Recognition of a pyridoxamine 5'-phosphate oxidase by a helical minibinder

The target was a pyridoxamine 5'-phosphate oxidase from Nonomuraea, or possibly one domain of it. Its binding site combined a nonpolar patch of valine, leucine and methionine side chains with a largely acidic border.

Target sequence: MYQNGTGDRRLRELPETEALRLLAEVPFGRVVFTRHALPAIRPVNHVVVDGRIVIRSSPGTILGSHVAPAEAVVVAYEADELDGHERLGWSVIVTGVARLVTDPEEAALLRGMLTPWVAGEMEQVIRIQPEIVNGFALVPADARDGARTKIGPAG

Starting minibinder, 94 residues: SPENSEALRLLRELERLIRDEDSSDEEVAEAARRLREAAEREEDPEVLARVADGLSELILEYYERSGGRTDIPAMDELIGAFRAAKGLAWRRRR

Predicted complex (target, then binder):
């Protein structure tokens, strides 16, 4: 009567390398930071370049302008791709250090690699160095270990 | 298979050109345009993701080769190819 494994899902912890690859393969995520002593979260588009997460942000939003020499702040960054119908997918949370990209030519290069979502002329470019990477995949209970994580329909 | 992909072949050709100090900016621009066109025809999102990842590395290498300049037409072509491959990888995975 009862059938083992039908329709069941399980969590698989992701190695750091796979987690960062998945994060790199989606165009957006959420940055979590502290603003005026309160937690804040913003959806942003990103790219991953040289193992670092690169985002655009309005001045003074993520990095406080009142702390110019300490443009480095600890943030969390989350990206996911979860299918509520299939109950499959993955989620990755990076805890890392966010810094302003101050060299104008480097900032222009990185800004060009990002697709802007919101019109803005003078957005700052922020680079997040991952320090702690945690990820999980929601997979079919009978999925084989070591299989590369896929999102969405097969193919 | 990914190894037979025209886009991956063109990525390797672009890599060779960028690392060849004697190649011209125009040769790099043309190779980037060809790669972008191949990426637009590529249906495998895993190949597209590998192309985008490779382009991000080559963009940094070319930036260094160009003395930190970003106003060169070849750089525009490289960035355009990267954005195209990355966007297509996302769309075709879904």
């Amino acid at each position: 009567m009862y059938q083992n494994g039908t329709g069941d899902r399980r969590l698989r912890e992701l190695p750091e390398t796979e987690a960062l690859r998945l994060l790199a393969e989606v165009p957006f995520g959420r940055v979590v930071f502290t603003r005026h002593a309160l937690p804040a979260i913003r959806p942003v588009n990103h790219v991953v370049v040289d193992g670092r997460i690169v985002i655009r942000s309005s001045p003074g939003t993520i990095l406080g302008s009142h702390v110019a020499p300490a443009e480095a702040v600890v943030v969390a960054y989350e990206a996911d791709e979860l299918d509520g119908h299939e109950r499959l997918g993955w989620s990755v949370i990076v805890t890392g250090v966010a810094r302003l990209v101050t060299d104008p030519e480097e900032a222009a290069l990185l800004r060009g690699m990002l697709t802007p979502w919101v019109a803005g002329e003078m957005e700052q470019v922020i680079r997040i160095q991952p320090e702690i990477v945690n990820g999980f995949a929601l997979v079919p209970a009978d999925a084989r270990d070591g299989a590369r994580t896929k999102i969405g329909p097969a193919g | 298979s990914p190894e037979n992909s025209e886009a991956l072949r063109l990525l390797r050709e672009l890599e060779r050109l960028i690392r060849d100090e004697d190649s011209s900016d125009e040769e790099v621009a043309e190779a980037a345009r060809r790669l972008r066109e191949a990426a637009e025809r590529e249906e495998d999102p895993e190949v597209l993701a590998r192309v985008a990842d490779g382009l991000s590395e080559l963009i940094l290498e070319y930036y260094e080769r160009s003395g930190g300049r970003t106003d060169i037409p070849a750089m525009d072509e490289l960035i355009g190819a990267f954005r195209a491959a990355k966007g297509l990888a996302w769309r075709r995975r879904r």

The nonpolar patch included the target's Val47 and Val49 on a strand and Leu109 and Met113 on a helix. Its Asp103, Glu105 and Glu106 formed one acidic region, while Glu25 and Glu81 lay toward the other end of the site. The binder faced this surface mainly with helices 3 and 4. All structures and outcomes described here were computed, and none was measured. Each mutant was made from and compared with the working design, the best variant up to that point.

1. Y63F replaced a helix 3 tyrosine that rested against the target's Glu105, Glu106 and Leu109 and hydrogen-bonded to Asp103 and the Glu106 backbone. Predicted affinity was higher, and the mutant became the working design. Phe63 kept the packing without the hydrogen bonds, suggesting that those bonds had not repaid the cost of removing the hydroxyl from water.

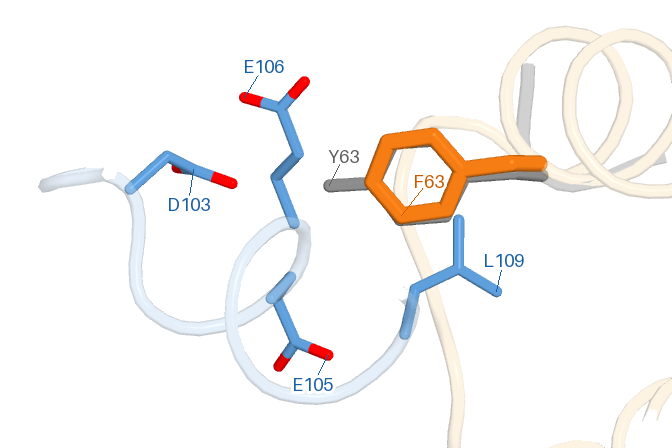
Y63F near Asp103, Glu105, Glu106 and Leu109, with the old side chain gray, the new one orange and target residues blue. These views use one predicted model apiece and draw its polar contacts as dashes; the description keeps to bonds found in a majority of the models.

2. R94L exchanged the binder's terminal arginine, which formed a salt bridge with the target's Glu81, for leucine. Predicted affinity was far lower, and Arg94 stayed. No reliable bound arrangement emerged. Losing a positive charge beside an acidic surface was a plausible cause.

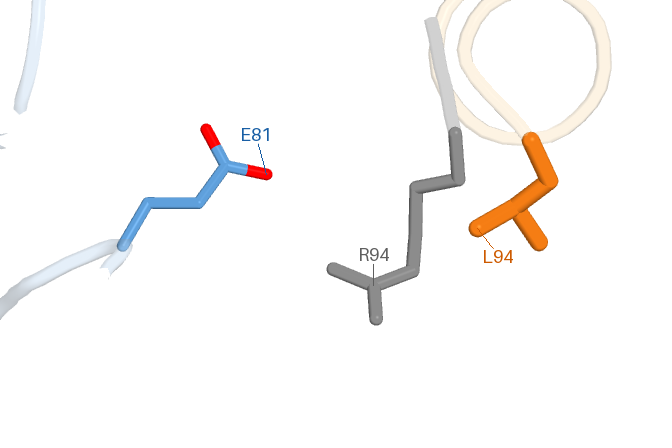
R94L superimposed on the earlier pose, beside target Glu81.

3. W90R put arginine in place of a helix 4 tryptophan that lay against the target's Val26, Pro27 and Glu81. The mutant had much lower predicted affinity and was set aside. It could not be placed confidently on the target. The broad indole ring probably supplied packing that a flexible, charged side chain could not, even with a carboxylate nearby.

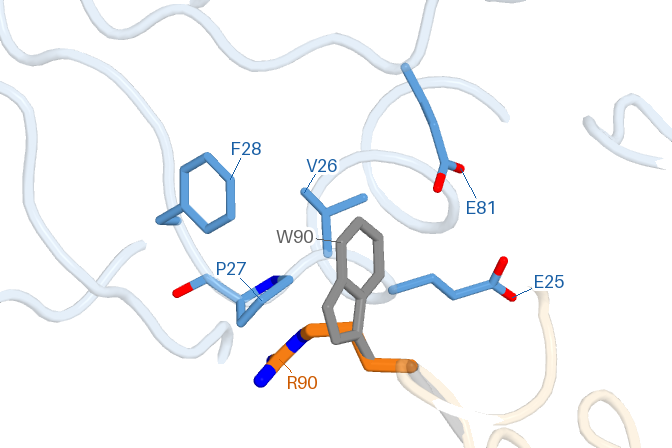
W90R overlaid on the earlier pose, with target Glu25, Val26, Pro27, Phe28 and Glu81.

4. F82M changed the helix 4 phenylalanine that touched both Val47 and Met113 of the target. Predicted affinity fell steeply, so Phe82 was retained. The mutant's binding geometry was uncertain. Methionine is also nonpolar, which suggested that the ring's shape or rigidity mattered as well.

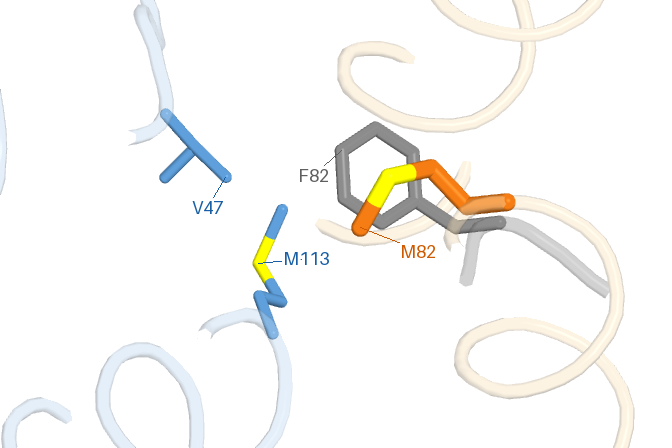
F82M with target Val47 and Met113.

5. K86M removed the charge from a helix 4 lysine that hydrogen-bonded to the backbone of the target's Ala24. The result was lower predicted affinity, and the lysine remained. Met86 only grazed Ala24, Val26 and Pro27, although the binder's Trp90 gained contact with target Phe28. These contacts apparently did not make up for the missing amino group.

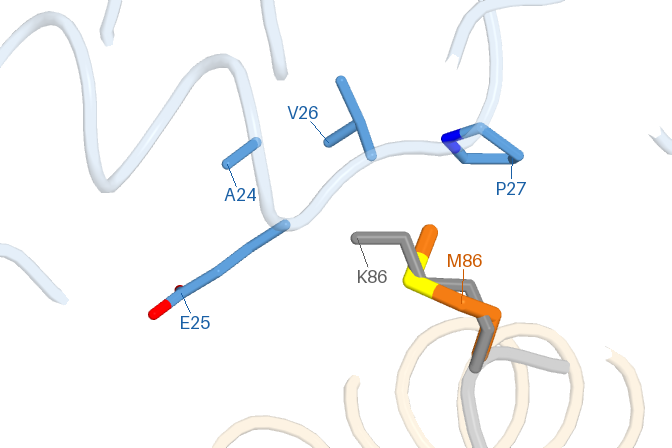
K86M beside target Ala24, Glu25, Val26 and Pro27.

6. L60F introduced phenylalanine where a helix 3 leucine met the target's Val49. Predicted affinity dropped sharply, and the replacement was discarded. With no dependable model of the complex, the cause stayed uncertain, but the larger ring may have crowded the strand.

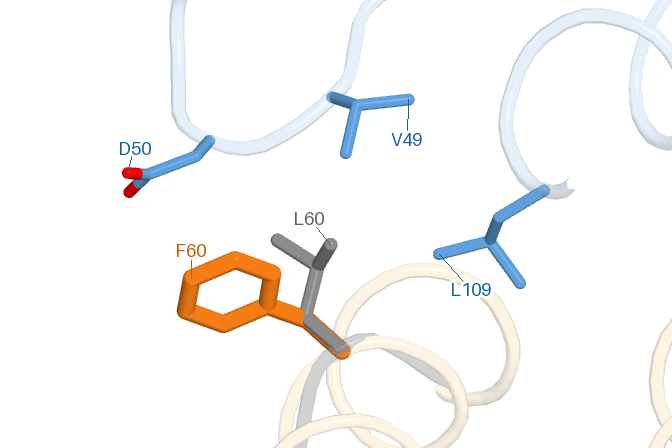
L60F laid onto the earlier pose, near target Val49, Asp50 and Leu109.

7. R83Q altered a helix 4 arginine that, in the working design, leaned on the target's Met113. This mutant had higher predicted affinity and was carried forward. Gln83 hydrogen-bonded to the backbone of target Gly112, and the binder's Arg93 gained contact with target Ile151. The shorter, neutral amide probably suited the backbone exposed at the end of the target helix.

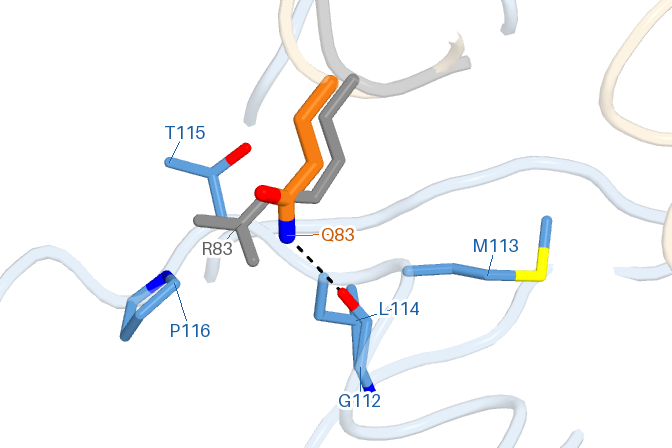
R83Q with the target segment from Gly112 to Pro116.

8. K86E reversed the charge of the lysine that bonded to the target's Ala24 backbone and now also touched Val47. A large fall in predicted affinity followed, leaving the working design unchanged. No convincing complex was obtained. Glutamate cannot donate a hydrogen bond to a backbone carbonyl, and the acidic surroundings may also have repelled it.

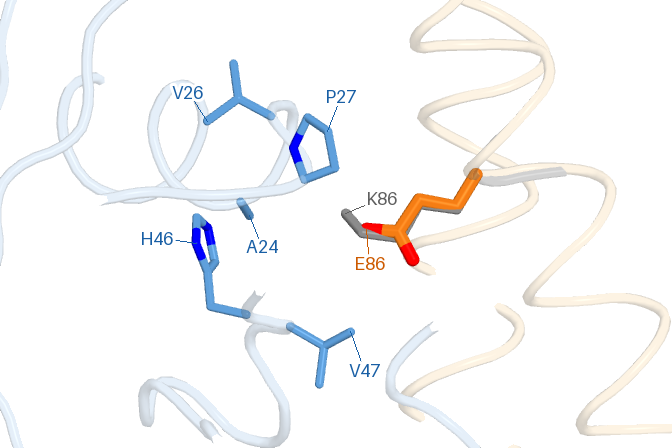
K86E superimposed on the earlier pose, with target Ala24, Val26, Pro27, His46 and Val47.

9. F63R substituted arginine for the ring lying against the target's Glu105, Glu106 and Leu109. Predicted affinity was lower, and Phe63 was kept. Arg63 formed a salt bridge with Asp103 and still touched Glu106 and Leu109. However, binder Leu60 lost contact with target Asp50, and binder Thr70 lost its hydrogen bond to Glu105. The new ion pair seemingly did not offset the loss of the ring and these neighbouring interactions.

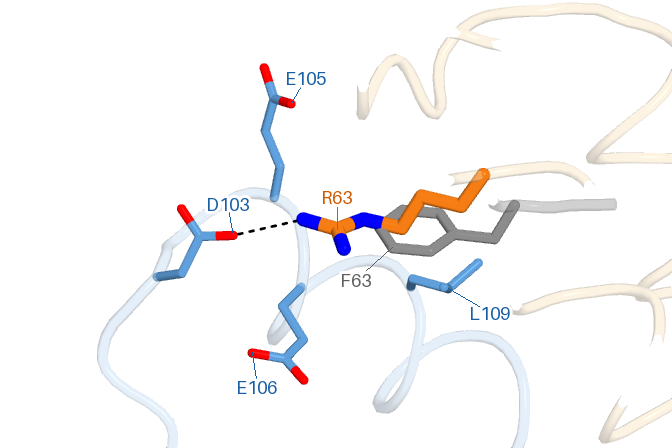
F63R among target Asp103, Glu105, Glu106 and Leu109.

10. G68R added a side chain in the loop between helices 3 and 4, where glycine had only brushed the target's Glu105. Predicted affinity was far higher, and the replacement joined the working design. Arg68 formed salt bridges with target Asp103 and Glu106. The likely advantage over arginine at position 63 was that it reached the same acidic cluster without sacrificing a packed side chain.

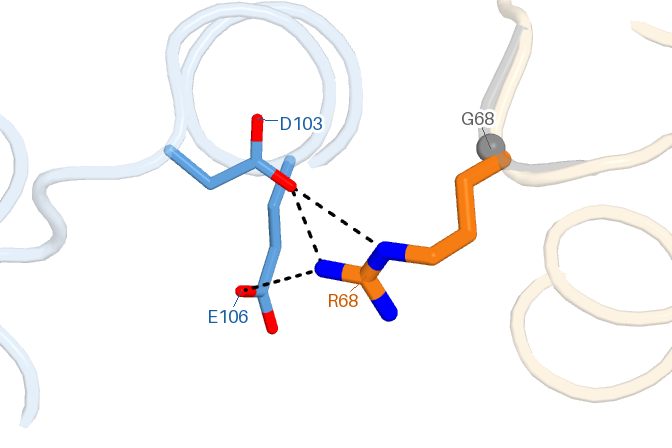
G68R with target Asp103 and Glu106.

11. F82L placed leucine at the position whose ring spanned the target's Val47 and Met113. The mutant showed much lower predicted affinity and was not kept. Leu82 touched only Met113, and the binder's Lys86 lost its bond to the target's Ala24 backbone. Leucine appeared too small to bridge strand and helix.

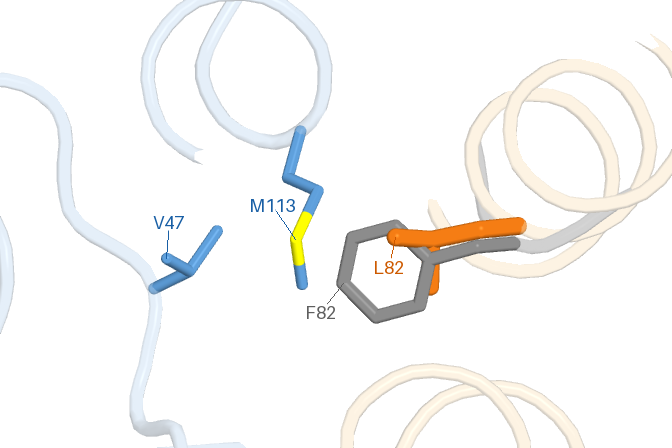
F82L beside target Val47 and Met113.

12. E46D shortened a helix 3 glutamate that was paired with the target's Arg148. Predicted affinity was essentially unchanged, and Glu46 stayed. Asp46 made no persistent target contact, while the salt bridge to target Glu81 passed from the binder's Arg93 to Arg94. The Arg148 pairing therefore seemed to contribute little.

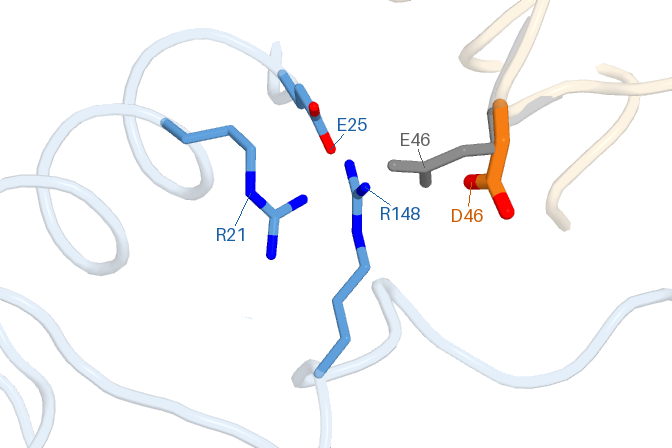
E46D near target Arg21, Glu25 and Arg148.

13. M75I exchanged a helix 4 methionine in contact with the target's Leu109 for isoleucine. This made little difference to predicted affinity, so Met75 remained. Ile75 met the same leucine, suggesting that either nonpolar shape could serve here.

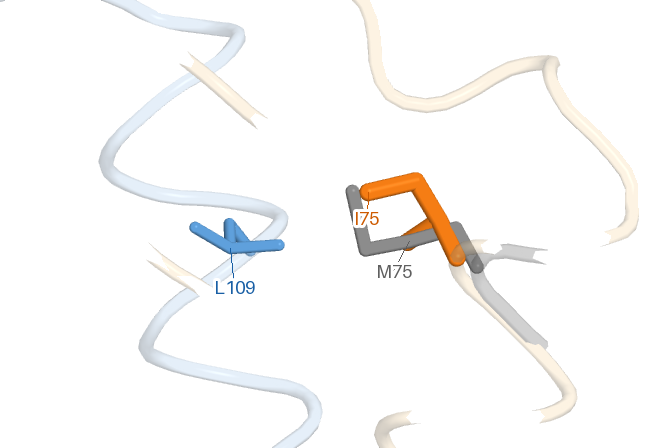
M75I with target Leu109.

14. I59W set tryptophan in place of a helix 3 isoleucine nestled against the target's Leu109 and Met113. Predicted affinity came out far lower, and Ile59 was retained. The binder had no well-defined placement on the target, perhaps because the indole was too bulky for this closely packed region.

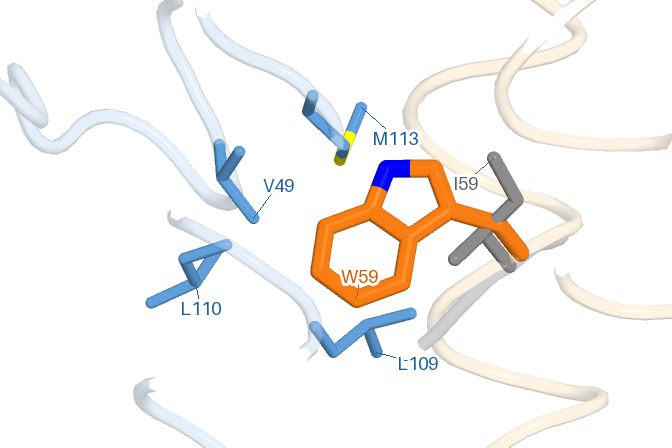
I59W with target Val49, Leu109, Leu110 and Met113.

15. F82V replaced the phenylalanine contacting the target's Val47 and Met113 with valine. The loss of predicted affinity was large, and the mutant was dropped. Val82 reached only Met113. Binder Glu46 also lost its salt bridge to target Arg148, and binder Trp90 its contact with target Val26. As with methionine and leucine, the side chain probably could not fill the space occupied by the ring.

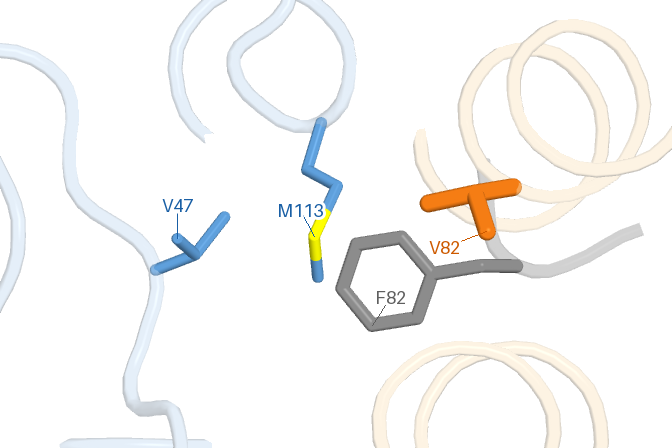
F82V near target Val47 and Met113.

The best design overall was mutant 10, which carried Y63F, R83Q and G68R. Its predicted affinity was far higher than that of the starting design, and its interface was modelled with confidence.

Final sequence: SPENSEALRLLRELERLIRDEDSSDEEVAEAARRLREAAEREEDPEVLARVADGLSELILEYFERSGRRTDIPAMDELIGAFQAAKGLAWRRRR

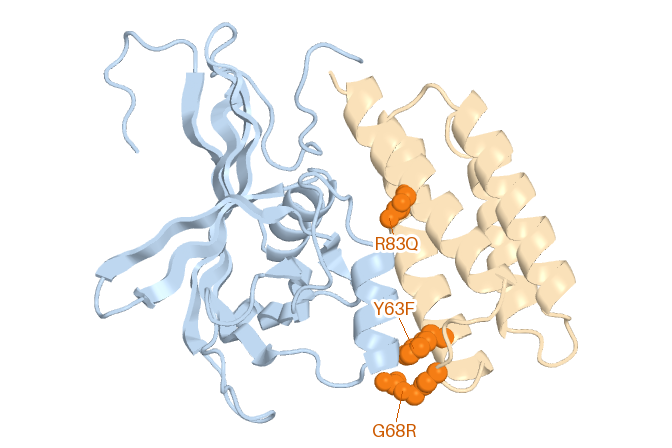
The final complex, with the target pale blue, the binder pale orange and the side chains that differ from the start as orange spheres.

The predictions favored a closely fitted nonpolar centre. On the binder, this meant Phe82 spanning the target's Val47 and Met113, moderately sized aliphatic residues at 59 and 60, phenylalanine at 63 against target Leu109, and Trp90 over target Val26 and Pro27. Around that centre they favored arginine at 68 for the target's Asp103 and Glu106, glutamine at 83 and lysine at 86 as hydrogen-bond donors to target backbone, and a positively charged C terminus near target Glu25 and Glu81. Binder positions 46 and 75 each tolerated a conservative replacement, whereas the other contacting residues, including Thr70, Ile79 and Arg93, were not varied. The changes to avoid, according to the predictions, were aromatic bulk at 59 or 60, loss of the ring at 63, 82 or 90, and removal of the positive side chains at 86 or 94.